# Side-chain preferences of a nanobody modelled against a Clostridiaceae acylphosphatase

## The sequences and the site

The target was an acylphosphatase from a Clostridiaceae bacterium, with the sequence: MVRDFFIIKGYVQGVGFRYFVSYTAKLYDLTGWIKNCDDGSVQMEAQGKKDSLEEFINKIKIGNGFCEIEDIFINEIKPVKNERNFKIIY

The starting binder was a 120-residue nanobody (VHH), with the sequence: QVQLQESGGGLVQAGGSLRLSCAASGSDFIIGTTDWDRQAPGKQRELVATILTSYLISYADSVKGRFTISRDNAKNTVYLQMNSLKPEDTAVYYCNAKIYTPDRGIYDYWGQGTQVTVSS

Folding the sequences together gives this model.
Amino acid sequence: MVRDFFIIKGYVQGVGFRYFVSYTAKLYDLTGWIKNCDDGSVQMEAQGKKDSLEEFINKIKIGNGFCEIEDIFINEIKPVKNERNFKIIY
Amino acid sequence: QVQLQESGGGLVQAGGSLRLSCAASGSDFIIGTTDWDRQAPGKQRELVATILTSYLISYADSVKGRFTISRDNAKNTVYLQMNSLKPEDTAVYYCNAKIYTPDRGIYDYWGQGTQVTVSS
């Protein structure tokens, strides 16, 4: 199990990005959370199998056709126990 | 303040090995995507290796199979293990990292560079 912290900059708010990411995370059996930040960035944590996270990262970099990622920050963090869903935090 | 410091360069004979280190220091930061670049005299700076995460790593074709990038998060240090060195690997090696701080967000930081010289 691997867990990553993400900060995503670009045209990523108001374009369905969080819903696209949440849907994609569930397809790859990832757990975690995603939120919009006041500075226009999106932050998230995602946890799952290493191969699933690799595919997930590649998928979200391509986007949903409406967002534009300018910069992506990823840092490996300590996994958590008993996380069962991927939540959008408001 | 966050600072990056490269170390581990030097003079080595062809076929030899060196391990470069890029250590981040400071307070209240998280190190992210880290690159090793190099620049030989009279040449453009080139990307050598990138680590996004321990499982998302890429290399320039010229170094694949010889160089290995890795990260030790407990030490906030990224390594470049360079094996089977060739005279063509002679360059100044720079680390460049994206670093997050709560008060500034994400910024790119560069070290000062470390010289690697490979003699035949």

Residues were numbered sequentially along each chain, without an antibody numbering scheme. All structures and binding outcomes described here came from computation, and none was measured.

The site combined strand residues of the target, including Val2, Asp4, Ile7, Lys9 and the stretch from Asp71 to Glu76, with a helix bearing Lys50, Leu53, Glu54 and Ile57. In the starting model, the binder's CDR1 loop lay against Phe73 and Asn75, CDR2 reached from Glu76 to the helix, and CDR3 met Ile7, Lys9, Asp71 and Phe73. Each mutant was made from, and compared with, the best design available at that point, termed the parent sequence.

## The CDR2 and CDR3 sides of the interface

Applied to the starting binder, Y55N was predicted to be highly detrimental to binding. The binder's Tyr55 had packed against the target's Val2, Asp4, Lys50, Leu53, Glu54 and Ile57, and formed a hydrogen bond with Asp4. With asparagine there, the complex could not be modelled with confidence. Asparagine can form hydrogen bonds, but it probably lacked the reach and the broad surface needed to span strand and helix.

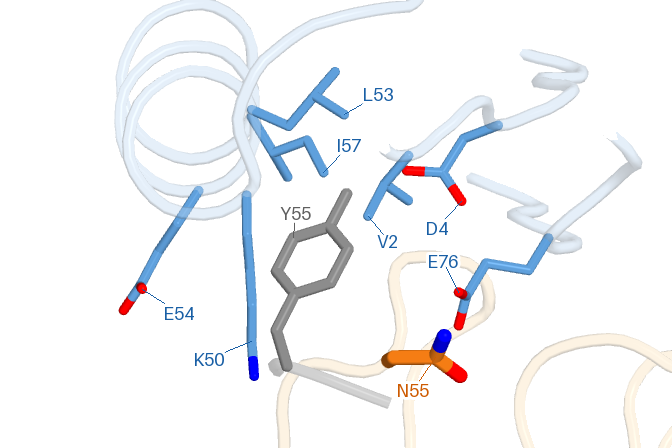
Y55N laid onto the parent's pose, with the old side chain in gray, the new one in orange and target residues, including Val2, Asp4, Lys50 and Leu53, in blue. Each close-up shows one of several predicted models, with close polar atoms joined by dashes; the text counts only contacts that most of the models share.

The binder was next altered by G32V and L56Y together, and its predicted grip on the target was greatly loosened. In the parent, Gly32 had only grazed the target's Phe73 and Ile74, while Leu56 rested on Glu54 and Ile57. The mutant yielded no reliable pose. Both changes added bulk and either might have crowded the interface, but their effects could not be separated.

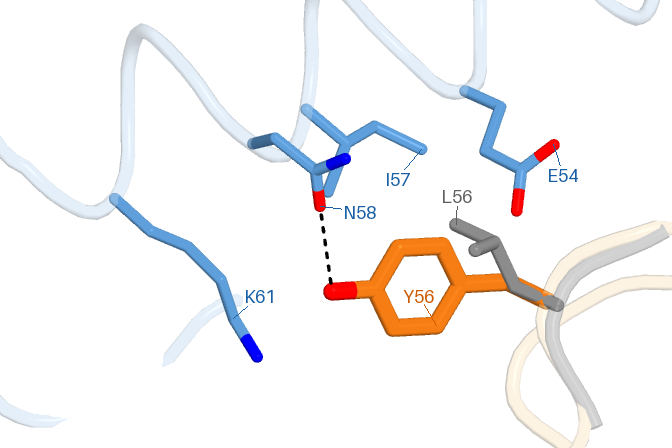
L56Y beside the target's Glu54, Ile57, Asn58 and Lys61.

Y100I, when compared with the parent sequence, produced looser predicted binding. The binder's Tyr100 had lain against the target's Ile7 and Phe73, whereas the isoleucine mutant had no dependable placement. Since isoleucine is also hydrophobic, the result suggested that this patch depended on side-chain shape as well.

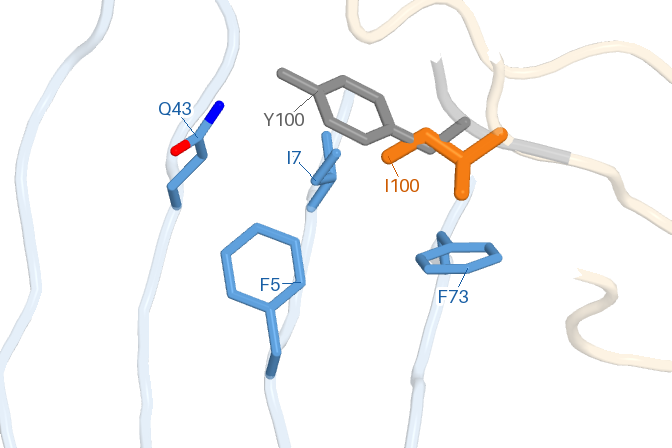
Y100I with the target's Phe5, Ile7, Gln43 and Phe73.

The predicted affinity conferred by S54A with Y100R trailed far behind that of the parent sequence, and no convincing complex emerged. The binder's Ser54 had bonded to the target's Glu76 through both backbone and side chain, and alanine lacks the hydroxyl for the latter bond. Arginine, meanwhile, brought a charge to the position that had faced Ile7 and Phe73. Either change could have been responsible.

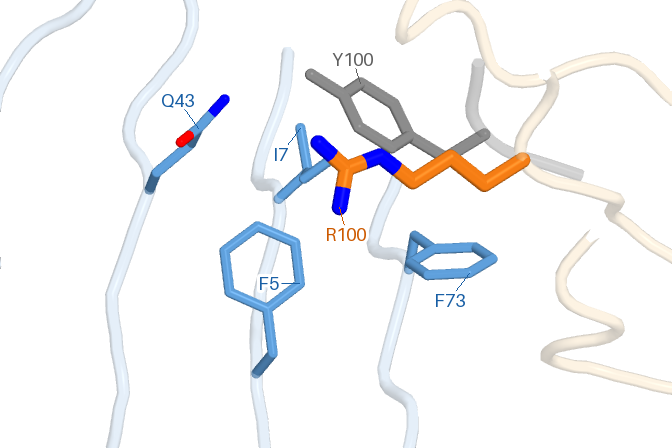
Y100R with the target's Phe5, Ile7, Gln43 and Phe73.

## CDR1 and the strand from Ile72 to Asn75

Once T33N was introduced, the binder was predicted to bind the target more tightly. Its Thr33 had made only marginal contact with the target's Ile72 and Ile74, but Asn33 formed hydrogen bonds to the backbone of both. An amide can donate and accept at once, which plausibly suited the exposed backbone of this strand.

The neighbouring contacts shifted too. The binder's Thr53 moved from Ile74 to Glu76, its Lys98 gained packing on Phe73, and its Tyr55 drew away from Glu54 and Ile57. T33N was carried into the parent sequence.

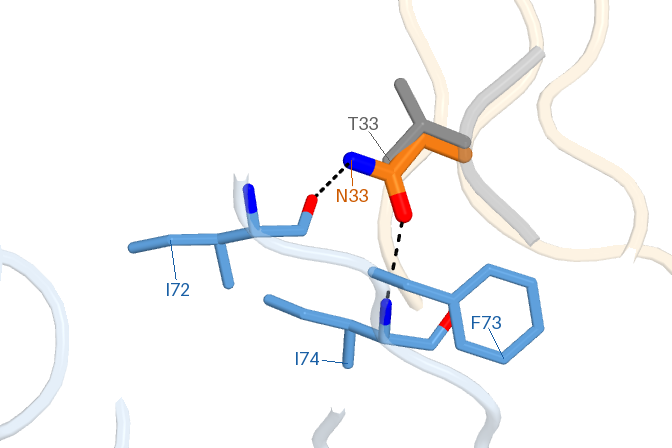
T33N beside the target's Ile72, Phe73 and Ile74.

At the adjacent position, G32Y was predicted to be detrimental to binding. Where glycine had hardly met the target, tyrosine packed against Phe5, Phe73, Ile74 and Asn75, and the binder's Thr53 returned to Ile74. However, the binder's Ile31 lost its backbone hydrogen bond to Asn75, Ile30 left Phe73, and Lys98 no longer packed on Asp71. The ring appeared to win its own contacts by displacing more useful ones.

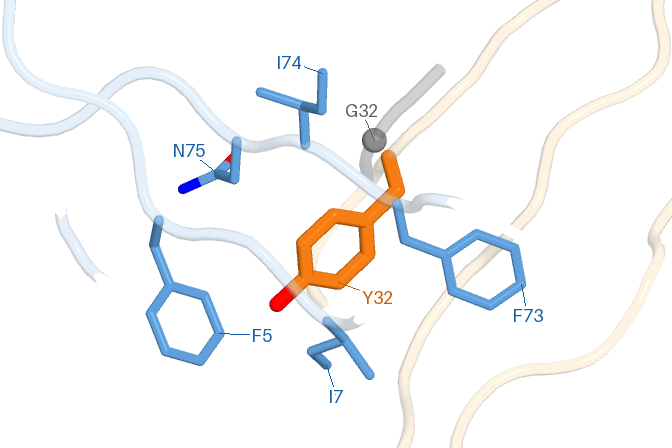
G32Y among the target's Phe5, Ile7, Phe73, Ile74 and Asn75.

## CDR2 at the helix and CDR1 on the sheet

The binder was then altered by Y55T, which sharply loosened its modelled grip. In the current parent, Tyr55 packed on the target's Val2, Asp4, Lys50, Leu53 and Glu76 and kept its hydrogen bond to Asp4. The threonine mutant could not be placed reliably. It retained a hydroxyl, but presumably held it too close to the backbone to substitute for that of tyrosine.

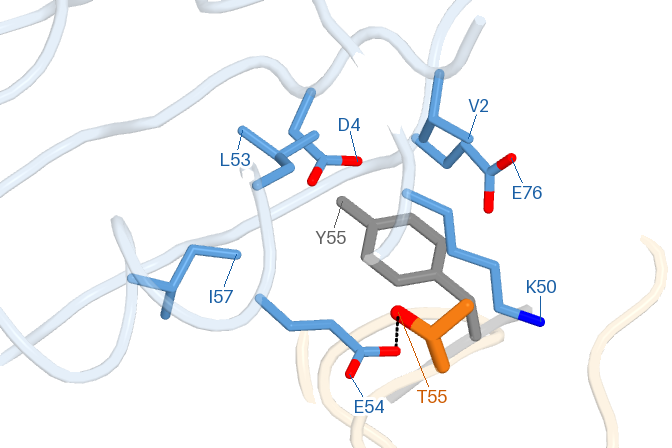
Y55T with the target's Val2, Asp4, Lys50, Leu53 and Glu76.

Y55G, set against the same parent, produced far looser predicted binding, with no trustworthy pose. Glycine removed both the ring that had lain between the target's Val2 and its helix and the hydroxyl that had reached Asp4. It may also have made CDR2 more flexible.

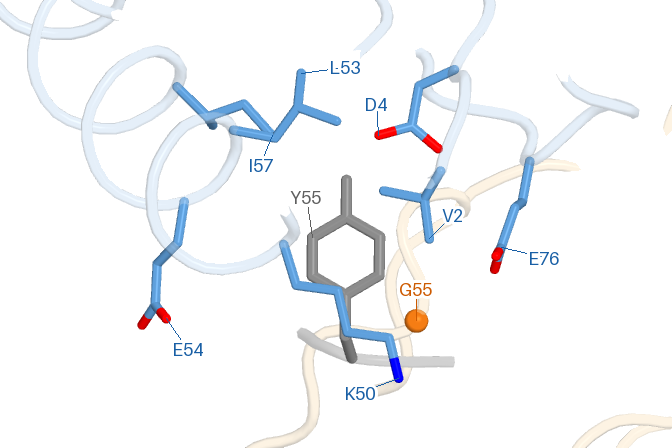
Y55G laid onto the parent's pose, near the target's Val2, Asp4, Lys50 and Leu53.

The computed affinity of a mutant combining Y55G with D103S fell far short of the parent's, and its position on the target was again uncertain. The binder's Asp103, in CDR3, had made no persistent contact with the target. Because Y55G alone had been similarly damaging, loss of the tyrosine was a sufficient explanation, and D103S offered no evident rescue.

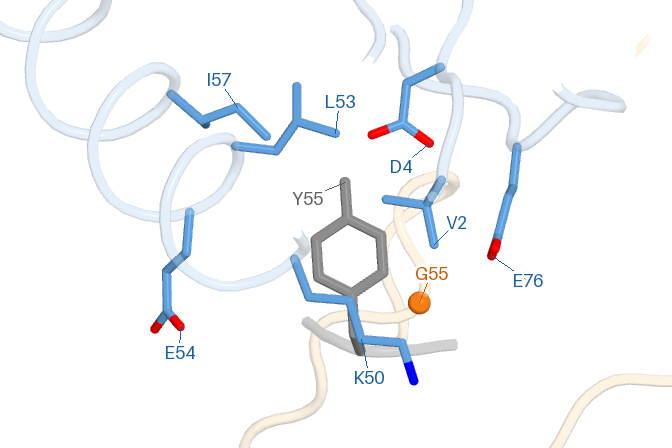
Y55G from the double mutant, laid onto the parent's pose near the target's Val2, Asp4, Lys50 and Leu53.

With I30L and L56I in place, the binder was expected to bind the target more tightly. Leu30 kept the contacts that Ile30 had made with the target's Phe73 and Asn75 and extended to Phe5. Ile56 packed on Glu54, as Leu56 had, while the binder's Thr53 lost its contact with Glu76. Leucine branches farther from the backbone than isoleucine, which may have helped it reach Phe5, but neither change was tested alone. Both entered the parent sequence.

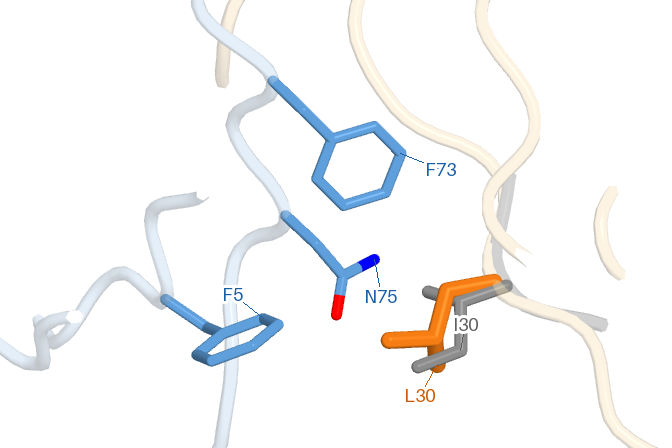
I30L beside the target's Phe5, Phe73 and Asn75.

## CDR3 around Phe73 and Asp71

Applied to this new parent, Y100V was predicted to be strongly detrimental to binding. Valine still touched the target's Ile7 and Phe73, but the binder's Leu30 lost Phe5 and Phe73. A hydrogen bond also appeared between the binder's framework residue Asn73 and the target's Glu76 backbone. These distant effects suggested that the nanobody had settled differently without the ring at position 100.

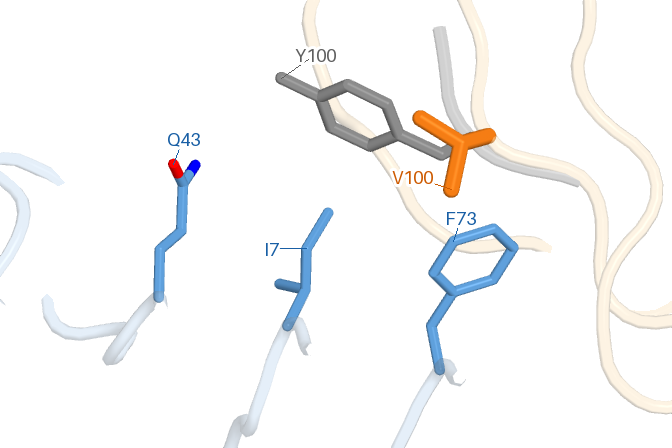
Y100V with the target's Ile7, Gln43 and Phe73.

The binder was altered by K98R, and its predicted hold on the target weakened. Arginine preserved both the salt bridge to the target's Asp71 and the packing on Phe73. Elsewhere, the binder's Leu52 gained Ile74 and its Tyr55 regained Glu54, but Asn33 lost its hydrogen bonds to the Ile72 and Ile74 backbone. The larger guanidinium group probably disturbed this pairing, so conserving the charge was not enough.

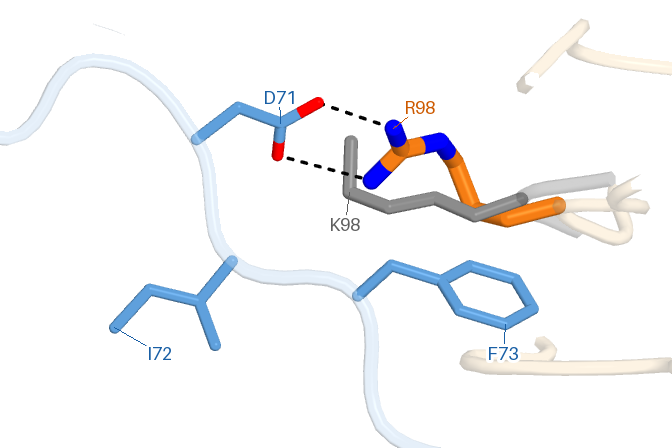
K98R beside the target's Asp71, Ile72 and Phe73.

Relative to the parent sequence, Y100L gave looser binding in the model. Like tyrosine, leucine packed on the target's Ile7 and Phe73, yet the binder's Leu30 slipped off Phe5. New contacts from the binder's Thr53 to Ile74, and from its Asn73 to the Glu76 backbone, did not compensate. The penalty was smaller than with valine, consistent with a larger aliphatic group being a partial substitute for the ring.

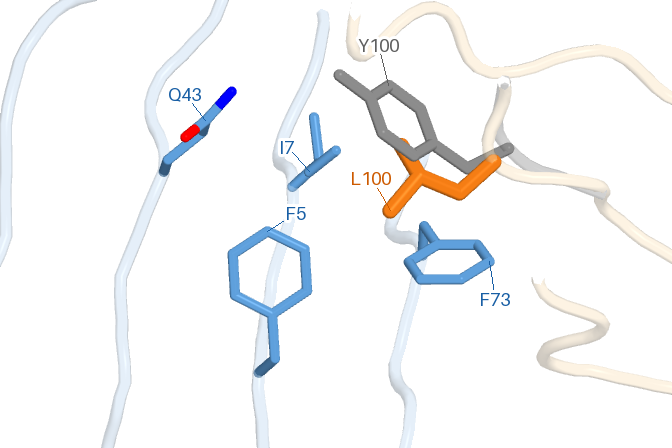
Y100L with the target's Phe5, Ile7, Gln43 and Phe73.

The affinity predicted for I99W lay far below that of the parent sequence. Neither isoleucine nor tryptophan at this binder position did more than brush the target's Phe73. The binder's Tyr100 gained contact with Phe5, and its Lys98 lost Phe73. These modest differences did not explain so large a loss, although the bulky indole may have strained CDR3.

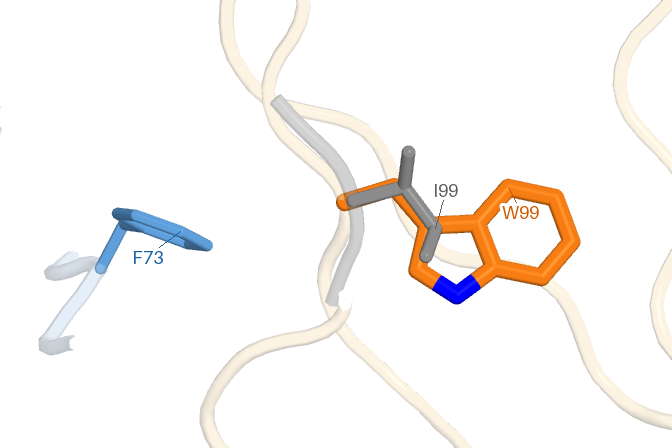
I99W near the target's Phe73.

## Polar and aromatic contacts across the site

Once S54D was introduced, the binder was predicted to bind more loosely. The hydrogen bonds from its Ser54 to the target's Glu76 disappeared, and the aspartate placed a negative charge close to that glutamate. The binder's Tyr55 recovered contact with Glu54 and Ile57, but this apparently could not offset the exchange of hydrogen bonding for repulsion.

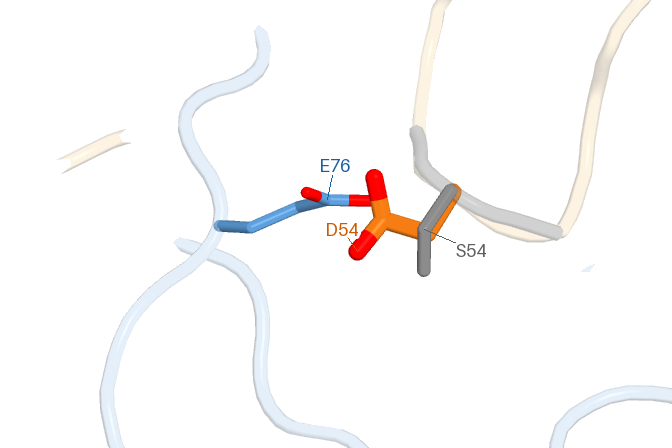
S54D beside the target's Glu76.

Y100F was predicted to be roughly neutral for binding. Phenylalanine packed on the target's Ile7 and Phe73 as tyrosine had, and the other contacts were unchanged. Taken with the aliphatic mutants, this implied that the aromatic ring mattered here and the hydroxyl contributed little. The parent sequence kept Tyr100.

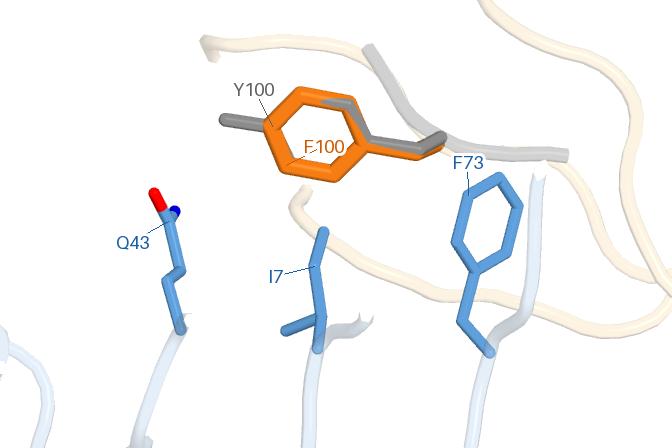
Y100F with the target's Ile7, Gln43 and Phe73.

The binder was altered by I106F, and its modelled grip was thereby tightened. Ile106 had packed on the target's Ile7, Lys9 and Phe73. Phe106 kept those contacts, extended to Asp71 and Ile72, and formed a backbone hydrogen bond with Lys9, although the binder's Leu30 lost Phe73. The broader ring seemed to cover this part of the sheet more fully and to seat CDR3 closer. I106F was carried into the parent sequence.

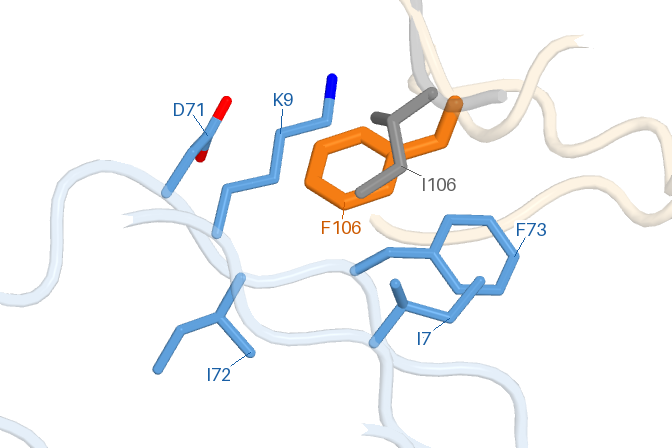
I106F among the target's Ile7, Lys9, Asp71, Ile72 and Phe73.

Y55G, when compared with this updated parent, produced much looser predicted binding. The binder's Tyr55 had still been packing on the target's Val2, Lys50, Leu53 and Glu76 and bonding to Asp4, and without it no credible pose was obtained. The changes accumulated in the loops had evidently not relieved the dependence on this residue.

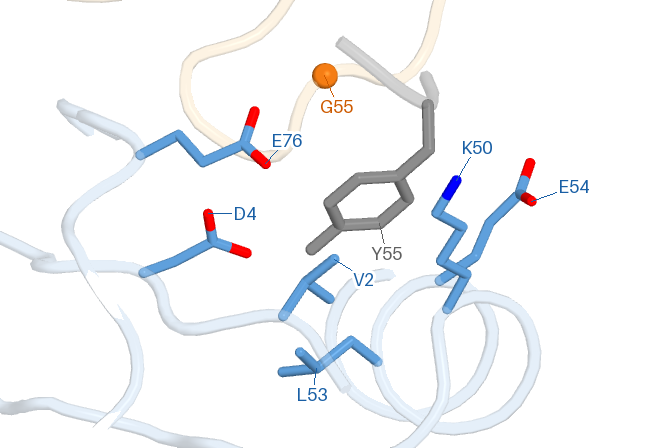
Y55G laid onto the updated parent's pose, near the target's Val2, Asp4, Lys50, Leu53 and Glu76.

## The complete interface

The best design carried I30L, T33N, L56I and I106F. Its predicted binding was far better than that of the starting nanobody, although its interface was modelled with only moderate confidence.

Its sequence was: QVQLQESGGGLVQAGGSLRLSCAASGSDFLIGNTDWDRQAPGKQRELVATILTSYIISYADSVKGRFTISRDNAKNTVYLQMNSLKPEDTAVYYCNAKIYTPDRGFYDYWGQGTQVTVSS

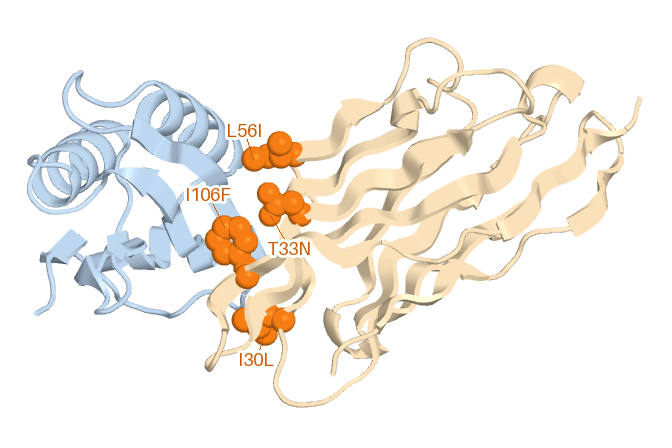
The whole final complex, with the target in pale blue, the binder in pale orange and the side chains that differ from the start as orange spheres.

The predictions favored a tyrosine at binder position 55, bridging the target's Val2 and helix while bonding to Asp4, and aromatic rings at positions 100 and 106 over Ile7 and Phe73. Tyrosine and phenylalanine served about equally at 100. Along the strand, they favored Asn33 against the Ile72 and Ile74 backbone, Ser54 at Glu76 and Lys98 at Asp71, with the backbone of binder Ile31 free to reach Asn75. Leu30 and Ile56 were supported only as a pair.

The predictions disfavored small residues at binder position 55, aliphatic ones at 100, added bulk at 32, 98 or 99, and an acidic residue facing the target's Glu76. The binder's Asp108 remained close to the like-charged Asp71, but was never varied. Overall, the models favored side chains that extended coverage of the sheet while leaving the hydrogen bonds along its strand intact.